The target is a Ycf53-like protein from Cyanophyceae.

Target sequence: MLQALQIKTSVSIPQTTIQKPVNPVISVPQTPPSIQLKSAKGIDYRNLEDLLKRQQWKEADEETARVMLQVANRTKEGWLRVEDIDNFPCEDLRTIDQLWVKYSGGRFGFSVQAKIYRELGGTREYNERVWYAFGDRVGWRVNNSWIWYKDVPFDLKAPRGHLPDGWWVVGGDGSVWDEVWISLLSRRDL

Starting minibinder: MNYKEFKELQKKVQKMSLEELKALLTVLEYIDENNIPVPDLNKDMIEELIMLTKFQISVKEEAQ

Predicted starting complex, target first:
Amino acid sequence: MLQALQIKTSVSIPQTTIQKPVNPVISVPQTPPSIQLKSAKGIDYRNLEDLLKRQQWKEADEETARVMLQVANRTKEGWLRVEDIDNFPCEDLRTIDQLWVKYSGGRFGFSVQAKIYRELGGTREYNERVWYAFGDRVGWRVNNSWIWYKDVPFDLKAPRGHLPDGWWVVGGDGSVWDEVWISLLSRRDL
Amino acid sequence: MNYKEFKELQKKVQKMSLEELKALLTVLEYIDENNIPVPDLNKDMIEELIMLTKFQISVKEEAQ
């Protein structure tokens, strides 16, 4: 019935043929419905959301590090500890992750990374083989080497779970980058 | 310099004061723009340190 109406409209009445083309082929928004930007700490996630909407992946990666420091009250120090991750509010972690998942079409986000880490046998306990396998799977390792941040392909063609990546803020007190990441990826609320 | 040694250098940069970071950035950018060789630091490492130093400046300026 609808197809028959479309055919009749196309043939006889120019004015009514417009209904079908109201669904523009290339203008369908890629942005999903709005996420509630909840924070246990009153953090404003609007800038992170805007960056992700615009697919400004590098800027979004940097903003993610910035808001995590704000949530943890560590902006003066500029780096996160394992305990800051362990005590990180579930609500804020979910907001950050949901934004990344939403605007990447499920390709990026802490929950995507955590799932990969668990599938490889990852736990809270450091295991070098598992950690290196995770790096290989998400593309943080290429040809048996950890990539440089400047070489990160900040686009949707990057491997699943490649972003967020910008963890220059980790381990400033002698903790290795791996321990803070493993703590994050082992969170049960991811 | 290897990966672990470079990570230790990055940790030292993270602990710097805002004034130290601004001075470091000035030096790093001069080195990078003029392709000045630095022992044990290749161009990739210098570019990485510039990005880290800029991020740390931005965060610490906001915290003031």

Every structure and outcome here is a computational prediction, untested by experiment.

## A hydroxyl at position 55

What does Phe55Tyr do to the binder? Phe55, in helix 3, rests against the target's Glu62, Ala65, Leu69, Trp168 and Val169.

The replacement is predicted to destabilize the complex. The binder shifts, and tyrosine hydrogen-bonds to the backbone of target Glu62 and Arg66 while leaving Ala65 and Leu69. This largely nonpolar patch probably accommodates a hydroxyl poorly.

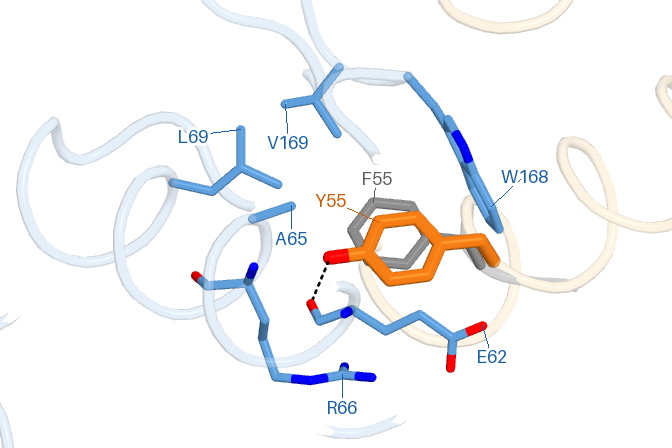
Phe55Tyr (old side chain gray, new orange) with target Glu62, Leu69 and Trp168 (blue). Only one of the repeated predictions is pictured each time, with dashes for its possible hydrogen bonds; some don't hold up in repeat predictions, and the text doesn't count them.

## Positions 6, 47 and 59

How do Phe6Val, Glu47Thr and Val59Phe fare together? On the target, Phe6 touches Trp148, Glu47 touches Lys150, and Val59 meets Leu69 and Thr75.

A less stable complex is predicted. The first two positions keep their partners, while Phe59 trades target Thr75 for Arg66 and Gly78. Hydrogen bonds disappear elsewhere, so the cost may be shared.

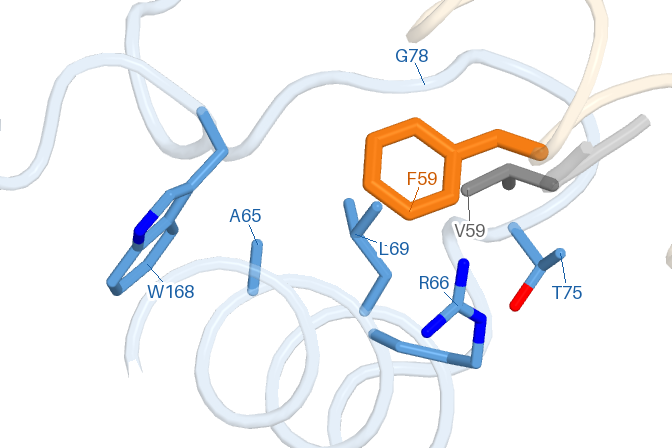
Val59Phe with target Arg66, Leu69 and Thr75.

## Along helix 3

What about Glu48Tyr, Met51Asn and Gln56Ile? Glu48 and Gln56 hydrogen-bond to the target backbone at Tyr149 and Gly78, respectively, and Met51 leans on Tyr149.

This variant is predicted to destabilize the complex greatly. In a shifted pose, Tyr48 bonds to the backbone of target Trp167 instead, Asn51 also reaches Trp167, and Ile56 has no lasting contact. Losing both original backbone bonds plausibly hurts.

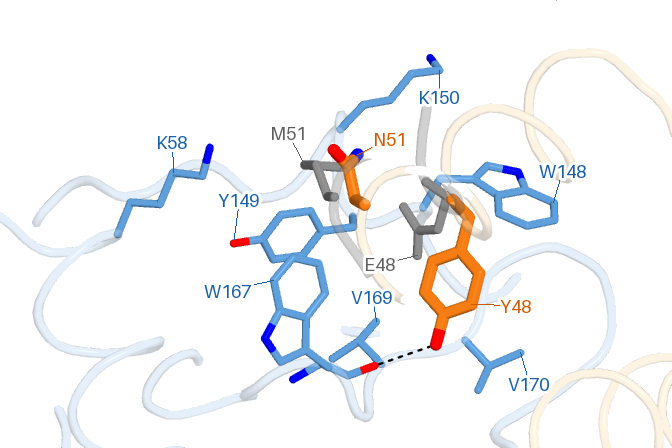
Glu48Tyr and Met51Asn with target Trp148, Tyr149 and Trp167.

## One more carbon

Does Val59Ile matter, where valine meets target Leu69 and Thr75?

Predicted stability is essentially unchanged, so valine stays. Isoleucine keeps both partners and adds target Arg66, suggesting room for a slightly larger branched side chain.

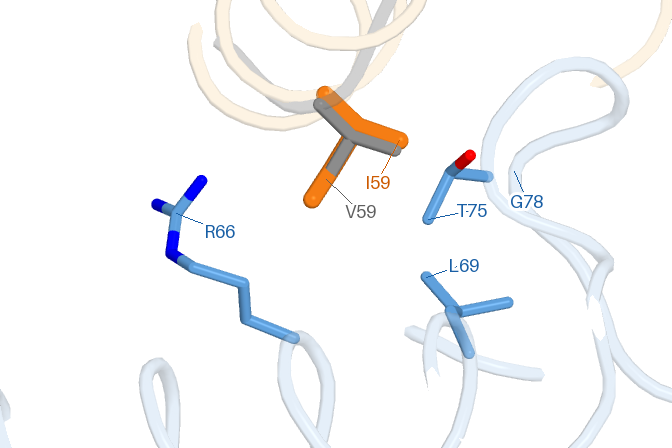
Val59Ile with target Arg66, Leu69 and Thr75.

## Isoleucines and an aspartate

What if Val59Ile comes with Lys11Ile, Asn42Asp and Lys60Ile? Lys11, in helix 1, bonds to the backbone of target Gly174 and Ser175, while Asn42 and Lys60 only graze the target.

The set is predicted to destabilize the complex. Ile11 cannot make those bonds, the pose moves, and Gln56 loses its bond to target Gly78. Since Val59Ile alone is neutral, its companions are likelier causes.

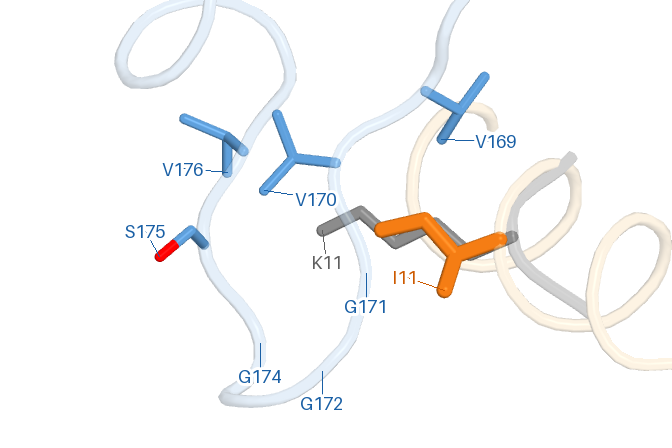
Lys11Ile with target Gly171, Gly174 and Ser175.

## Positions 48, 55 and 62

What follows from Glu48Arg, Phe55Met and Glu62Ile? Glu48 bonds to target Tyr149, Phe55 covers the nonpolar patch, and the binder's Glu62 forms a salt bridge with target Arg66.

The prediction is severe destabilization. The binder cannot be placed reliably, so its new contacts are unknown, though disturbing several anchors together may be too much.

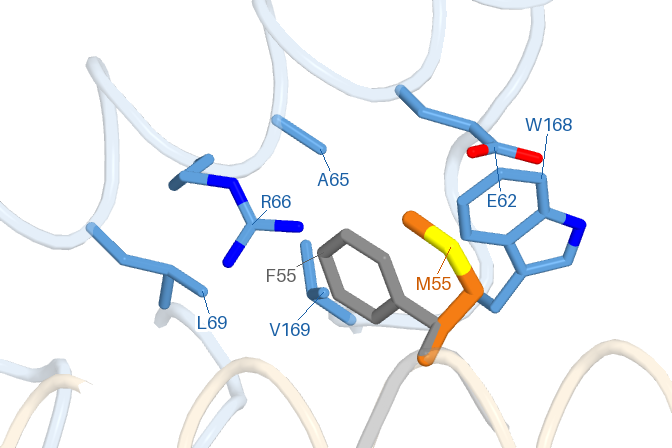
Phe55Met, overlaid on the earlier pose, with target Leu69, Trp168 and Val169.

## Redistributing bulk

How does the binder respond to Lys15Ile, Met45Phe, Phe55Ala and Gln56Trp? Lys15 and Gln56 bond to target Gly172 and Gly78, respectively, Met45 touches target Trp148, and Phe55 occupies its patch.

These replacements are predicted to destabilize the complex sharply, and no dependable pose emerges. Alanine would leave the patch uncovered, but its share of the effect is uncertain.

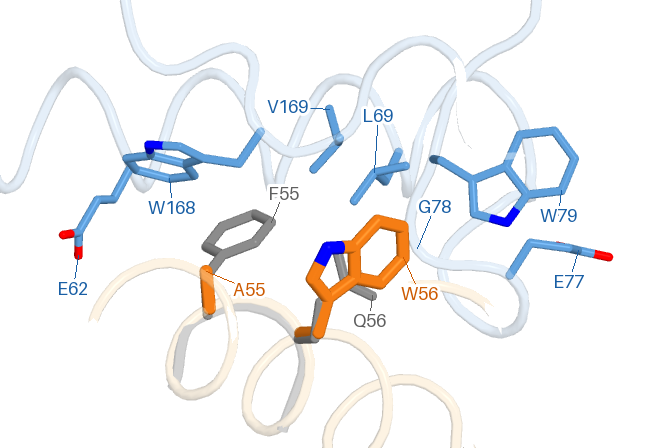
Gln56Trp and Phe55Ala, overlaid on the earlier pose, with target Leu69, Gly78 and Trp168.

## Valine at position 48

What does Glu48Val do alone? The glutamate lies against target Trp148 and Tyr149 and bonds to the latter's backbone.

Valine is predicted to destabilize the complex. It retains only Trp148, the binder shifts, and Asp44 loses its hydrogen bond to that target residue. The site probably needs a hydrogen-bond acceptor, which valine's side chain lacks.

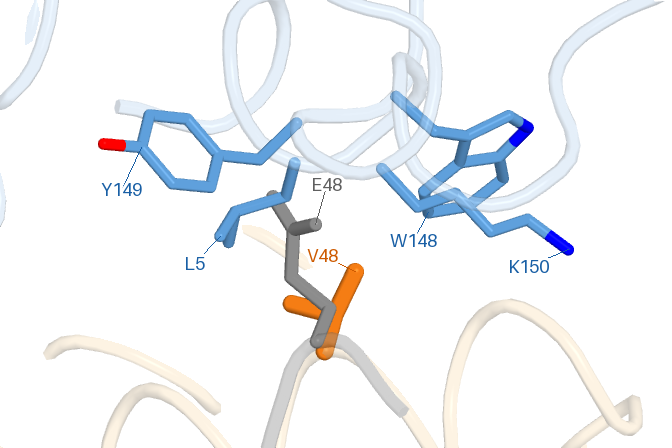
Glu48Val with target Trp148, Tyr149 and Lys150.

## Amides and a methionine

What happens with Asp44Asn, Phe55Met and Glu62Gln? The binder's two acids form salt bridges with target Lys150 and Arg66, on either side of Phe55's patch.

Predicted stability falls. The amides still touch those partners without pairing charges, and in the shifted pose Met55 misses target Ala65, Leu69 and Val169. Both kinds of loss could contribute.

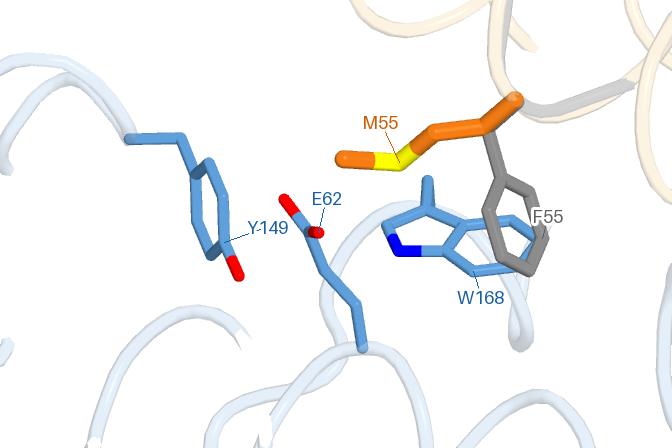
Phe55Met, with the old binder overlaid on the new pose, beside target Glu62, Tyr149 and Trp168.

## Across two helices

What comes of Phe6Leu, Lys11Glu, Glu47Phe and Leu52Val? In order, the original residues touch the target's Trp148, glycine-rich loop around Gly172, Lys150 and Trp168.

Together they are predicted to destabilize the complex substantially. Leu6 and Phe47 keep their partners, but Glu11 loses the backbone bonds and Val52 hardly reaches target Trp168. Several losses may be adding up.

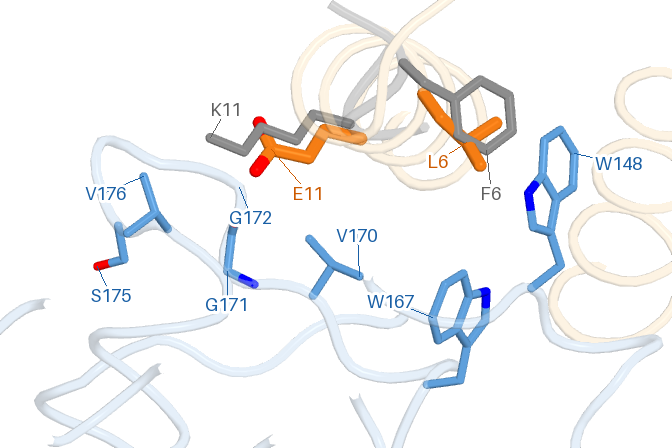
Lys11Glu and Phe6Leu with target Trp148, Val170 and Gly172.

## A shorter acid

How does Glu48Asp change things, given glutamate's bond to the backbone of target Tyr149?

It is predicted to stabilize the complex and becomes the best design so far. Asp48 bonds to the backbone of both Tyr149 and Lys150 and touches target Trp167. The shorter acid seems better placed, outweighing backbone bonds lost by binder Lys11 and Lys15.

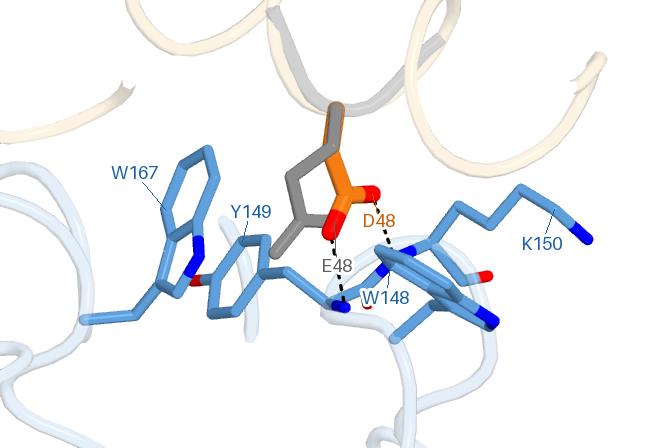
Glu48Asp with target Tyr149, Lys150 and Trp167.

## Positions 2, 11, 51 and 58

With Asp48 in place, what do Asn2Asp, Lys11Ala, Met51Ile and Ser58Met do? Asn2 has no regular partner. On the target, Lys11 now touches Asp173, Met51 meets Tyr149, Lys150 and Trp167, and Ser58 hydrogen-bonds to Arg66.

A more stable complex is predicted, and all four carry forward. Ile51 keeps target Tyr149 and Lys150, and Met58 lies against target Arg66, while Asp2 and Ala11 offer little contact. Nonpolar packing may explain the gain, though no replacement is isolated. Lys11 appears dispensable here.

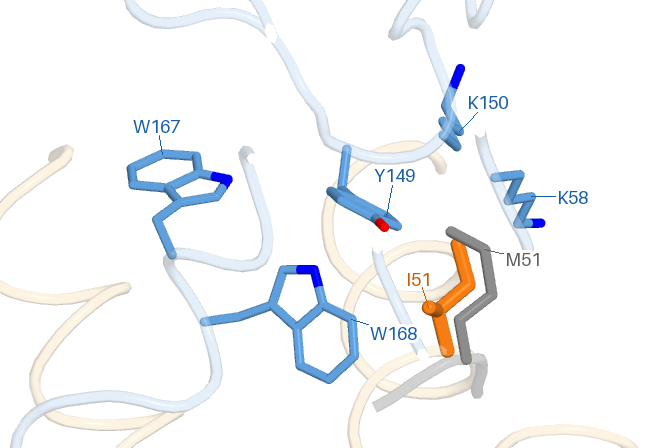
Met51Ile with target Tyr149, Lys150 and Trp167.

## Near both ends

What about Tyr3Val, Lys7Asp, Gln56Tyr and Val59Trp? Tyr3 contacts target Trp146, Trp177 and Asp178, and Lys7 also touches Trp177. Gln56 bonds to target Gly78, and Val59 meets target Leu69 and Thr75.

This combination is predicted to destabilize the complex strongly, leaving no trustworthy pose. Large rings at 56 and 59 might crowd the target, but there are no contacts to confirm it.

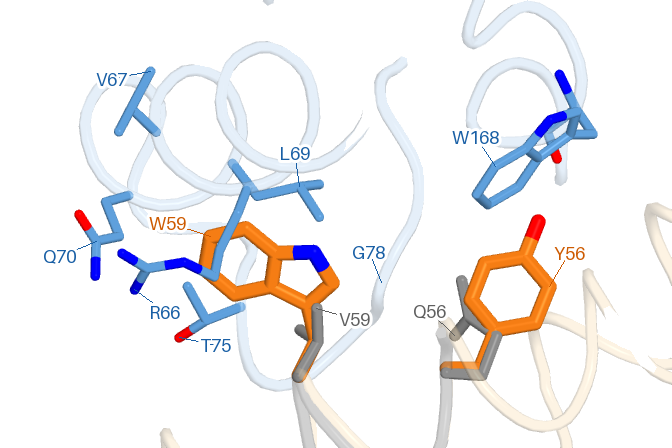
Val59Trp and Gln56Tyr, overlaid on the earlier pose, with target Leu69, Thr75 and Gly78.

## The nonpolar residues of helix 3

How do Met45Gly, Ile51Asp, Met58His and Val59Ile fare? Met45 touches target Trp148, Ile51 target Tyr149 and Lys150, and Met58 target Arg66, with Val59 placed as before.

The variant is predicted to destabilize the complex. Asp51 finds a salt bridge with target Lys58, but Gly45 and His58 scarcely reach their partners. Lost packing probably outweighs the new charge pair, and glycine may loosen the helix.

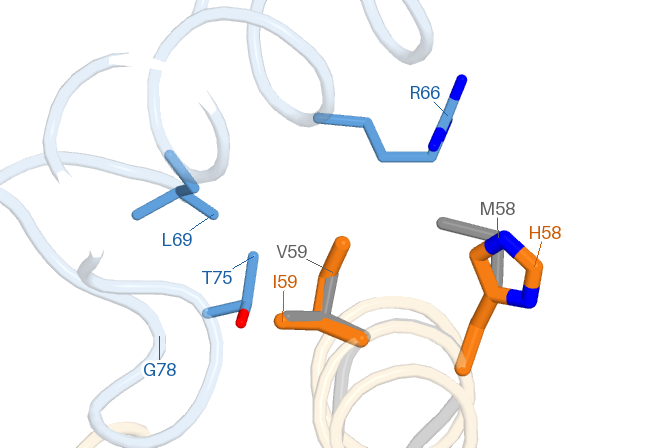
Val59Ile and Met58His with target Arg66, Leu69 and Thr75.

## Along helix 1

What do Tyr3Pro, Lys7Gly and Gln14Phe bring? Tyr3 and Lys7 share target Trp177, while Gln14 touches target Trp79 and Val169 and bonds to the backbone of Trp168 and Val169.

The trio is predicted to stabilize the complex and joins the best design so far. Phe14 settles against target Trp79, Val169 and Gly172, Pro3 retains target Trp146 and Trp177, and Gly7 loses contact. The binder's Met1 gains backbone hydrogen bonds to target Ser145 and Trp146. The new ring, the engaged chain end, or both could be responsible.

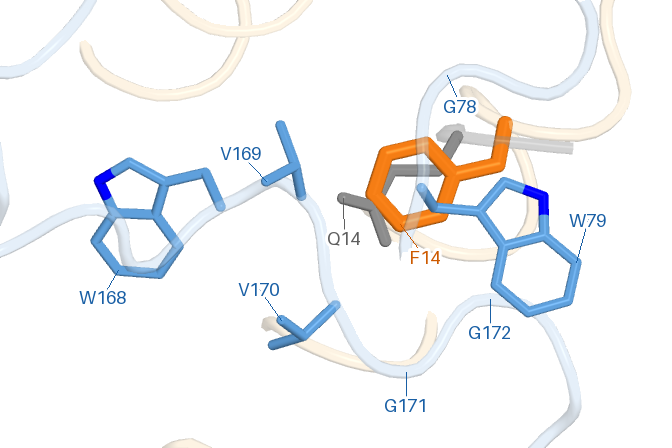
Gln14Phe with target Trp79, Val169 and Gly172.

## Positions 6, 14, 42 and 51

What if Phe14Gln accompanies Phe6Met, Asn42Ser and Ile51Thr? Phe14 sits as just described, Phe6 touches target Trp148 and Trp167, Asn42 brushes Trp148, and Ile51 meets target Tyr149 and Lys150.

The modelled complex becomes less stable. Gln14 regains a bond to target Trp168 but gives up packing against Val169 and Gly172, and binder Met1 loses its hydrogen bonds. This fits a role for both Phe14 and the chain end without separating them.

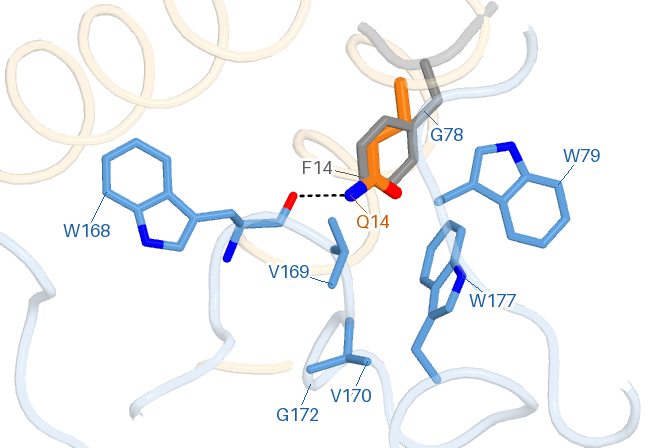
Phe14Gln with target Trp79, Trp168 and Val169.

## A pair of tyrosines

What results from Ile51Asp, Phe55Tyr, Val59Tyr and Lys60Thr? Ile51 rests on target Tyr149 and Lys150, Phe55 and Val59 share target Leu69, and Lys60 skims the loop around target Lys76.

The set is predicted to destabilize the complex heavily, with no reliable placement of the binder. Phe55Tyr, unfavorable alone, likely contributes.

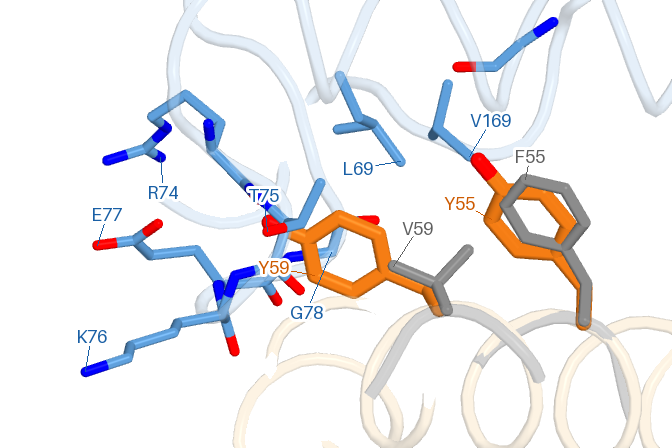
Phe55Tyr and Val59Tyr, overlaid on the earlier pose, with target Ala65, Leu69 and Thr75.

## What this target wants

The best design overall comes from the Tyr3Pro, Lys7Gly and Gln14Phe variant, which also carries Asn2Asp, Lys11Ala, Glu48Asp, Met51Ile and Ser58Met. Its complex is predicted to be far more stable than the starting one, with a confidently modelled interface.

Final sequence: MDPKEFGELQAKVFKMSLEELKALLTVLEYIDENNIPVPDLNKDMIEDLIILTKFQIMVKEEAQ

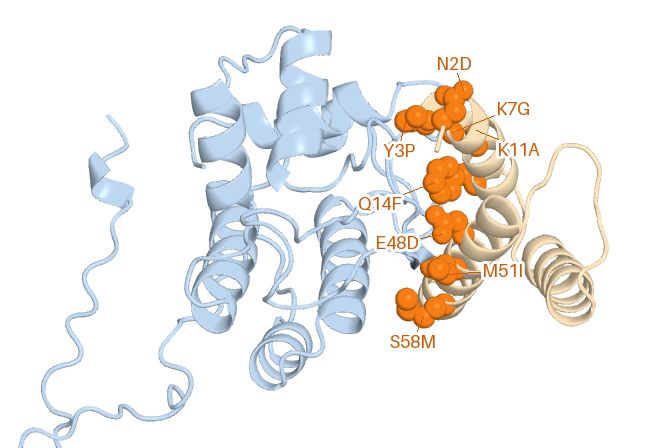
The final complex, target pale blue and binder pale orange, with side chains that differ from the start as orange spheres.

The predictions favor an interface carried by helix 3. The clearest preferences, backed by single replacements, are aspartate at 48 to bond with the backbone of target Tyr149 and Lys150, phenylalanine at 55 against target Ala65, Leu69 and Val169, and either valine or isoleucine at 59.

Combined replacements more tentatively favor nonpolar side chains at 45, 51 and 58, acids at 44 and 62 facing target Lys150 and Arg66, and glutamine at 56 for target Gly78. Around helix 1, they favor phenylalanines at 6 and 14, near target Trp148 and Trp79, and a chain end lying along target Trp146.

The predictions argue against valine at 48 and tyrosine at 55. Less directly, they also disfavor bulky or positive residues at 48, removing the ring at 55, polar residues at 51, and aromatic rings at 56 or 59.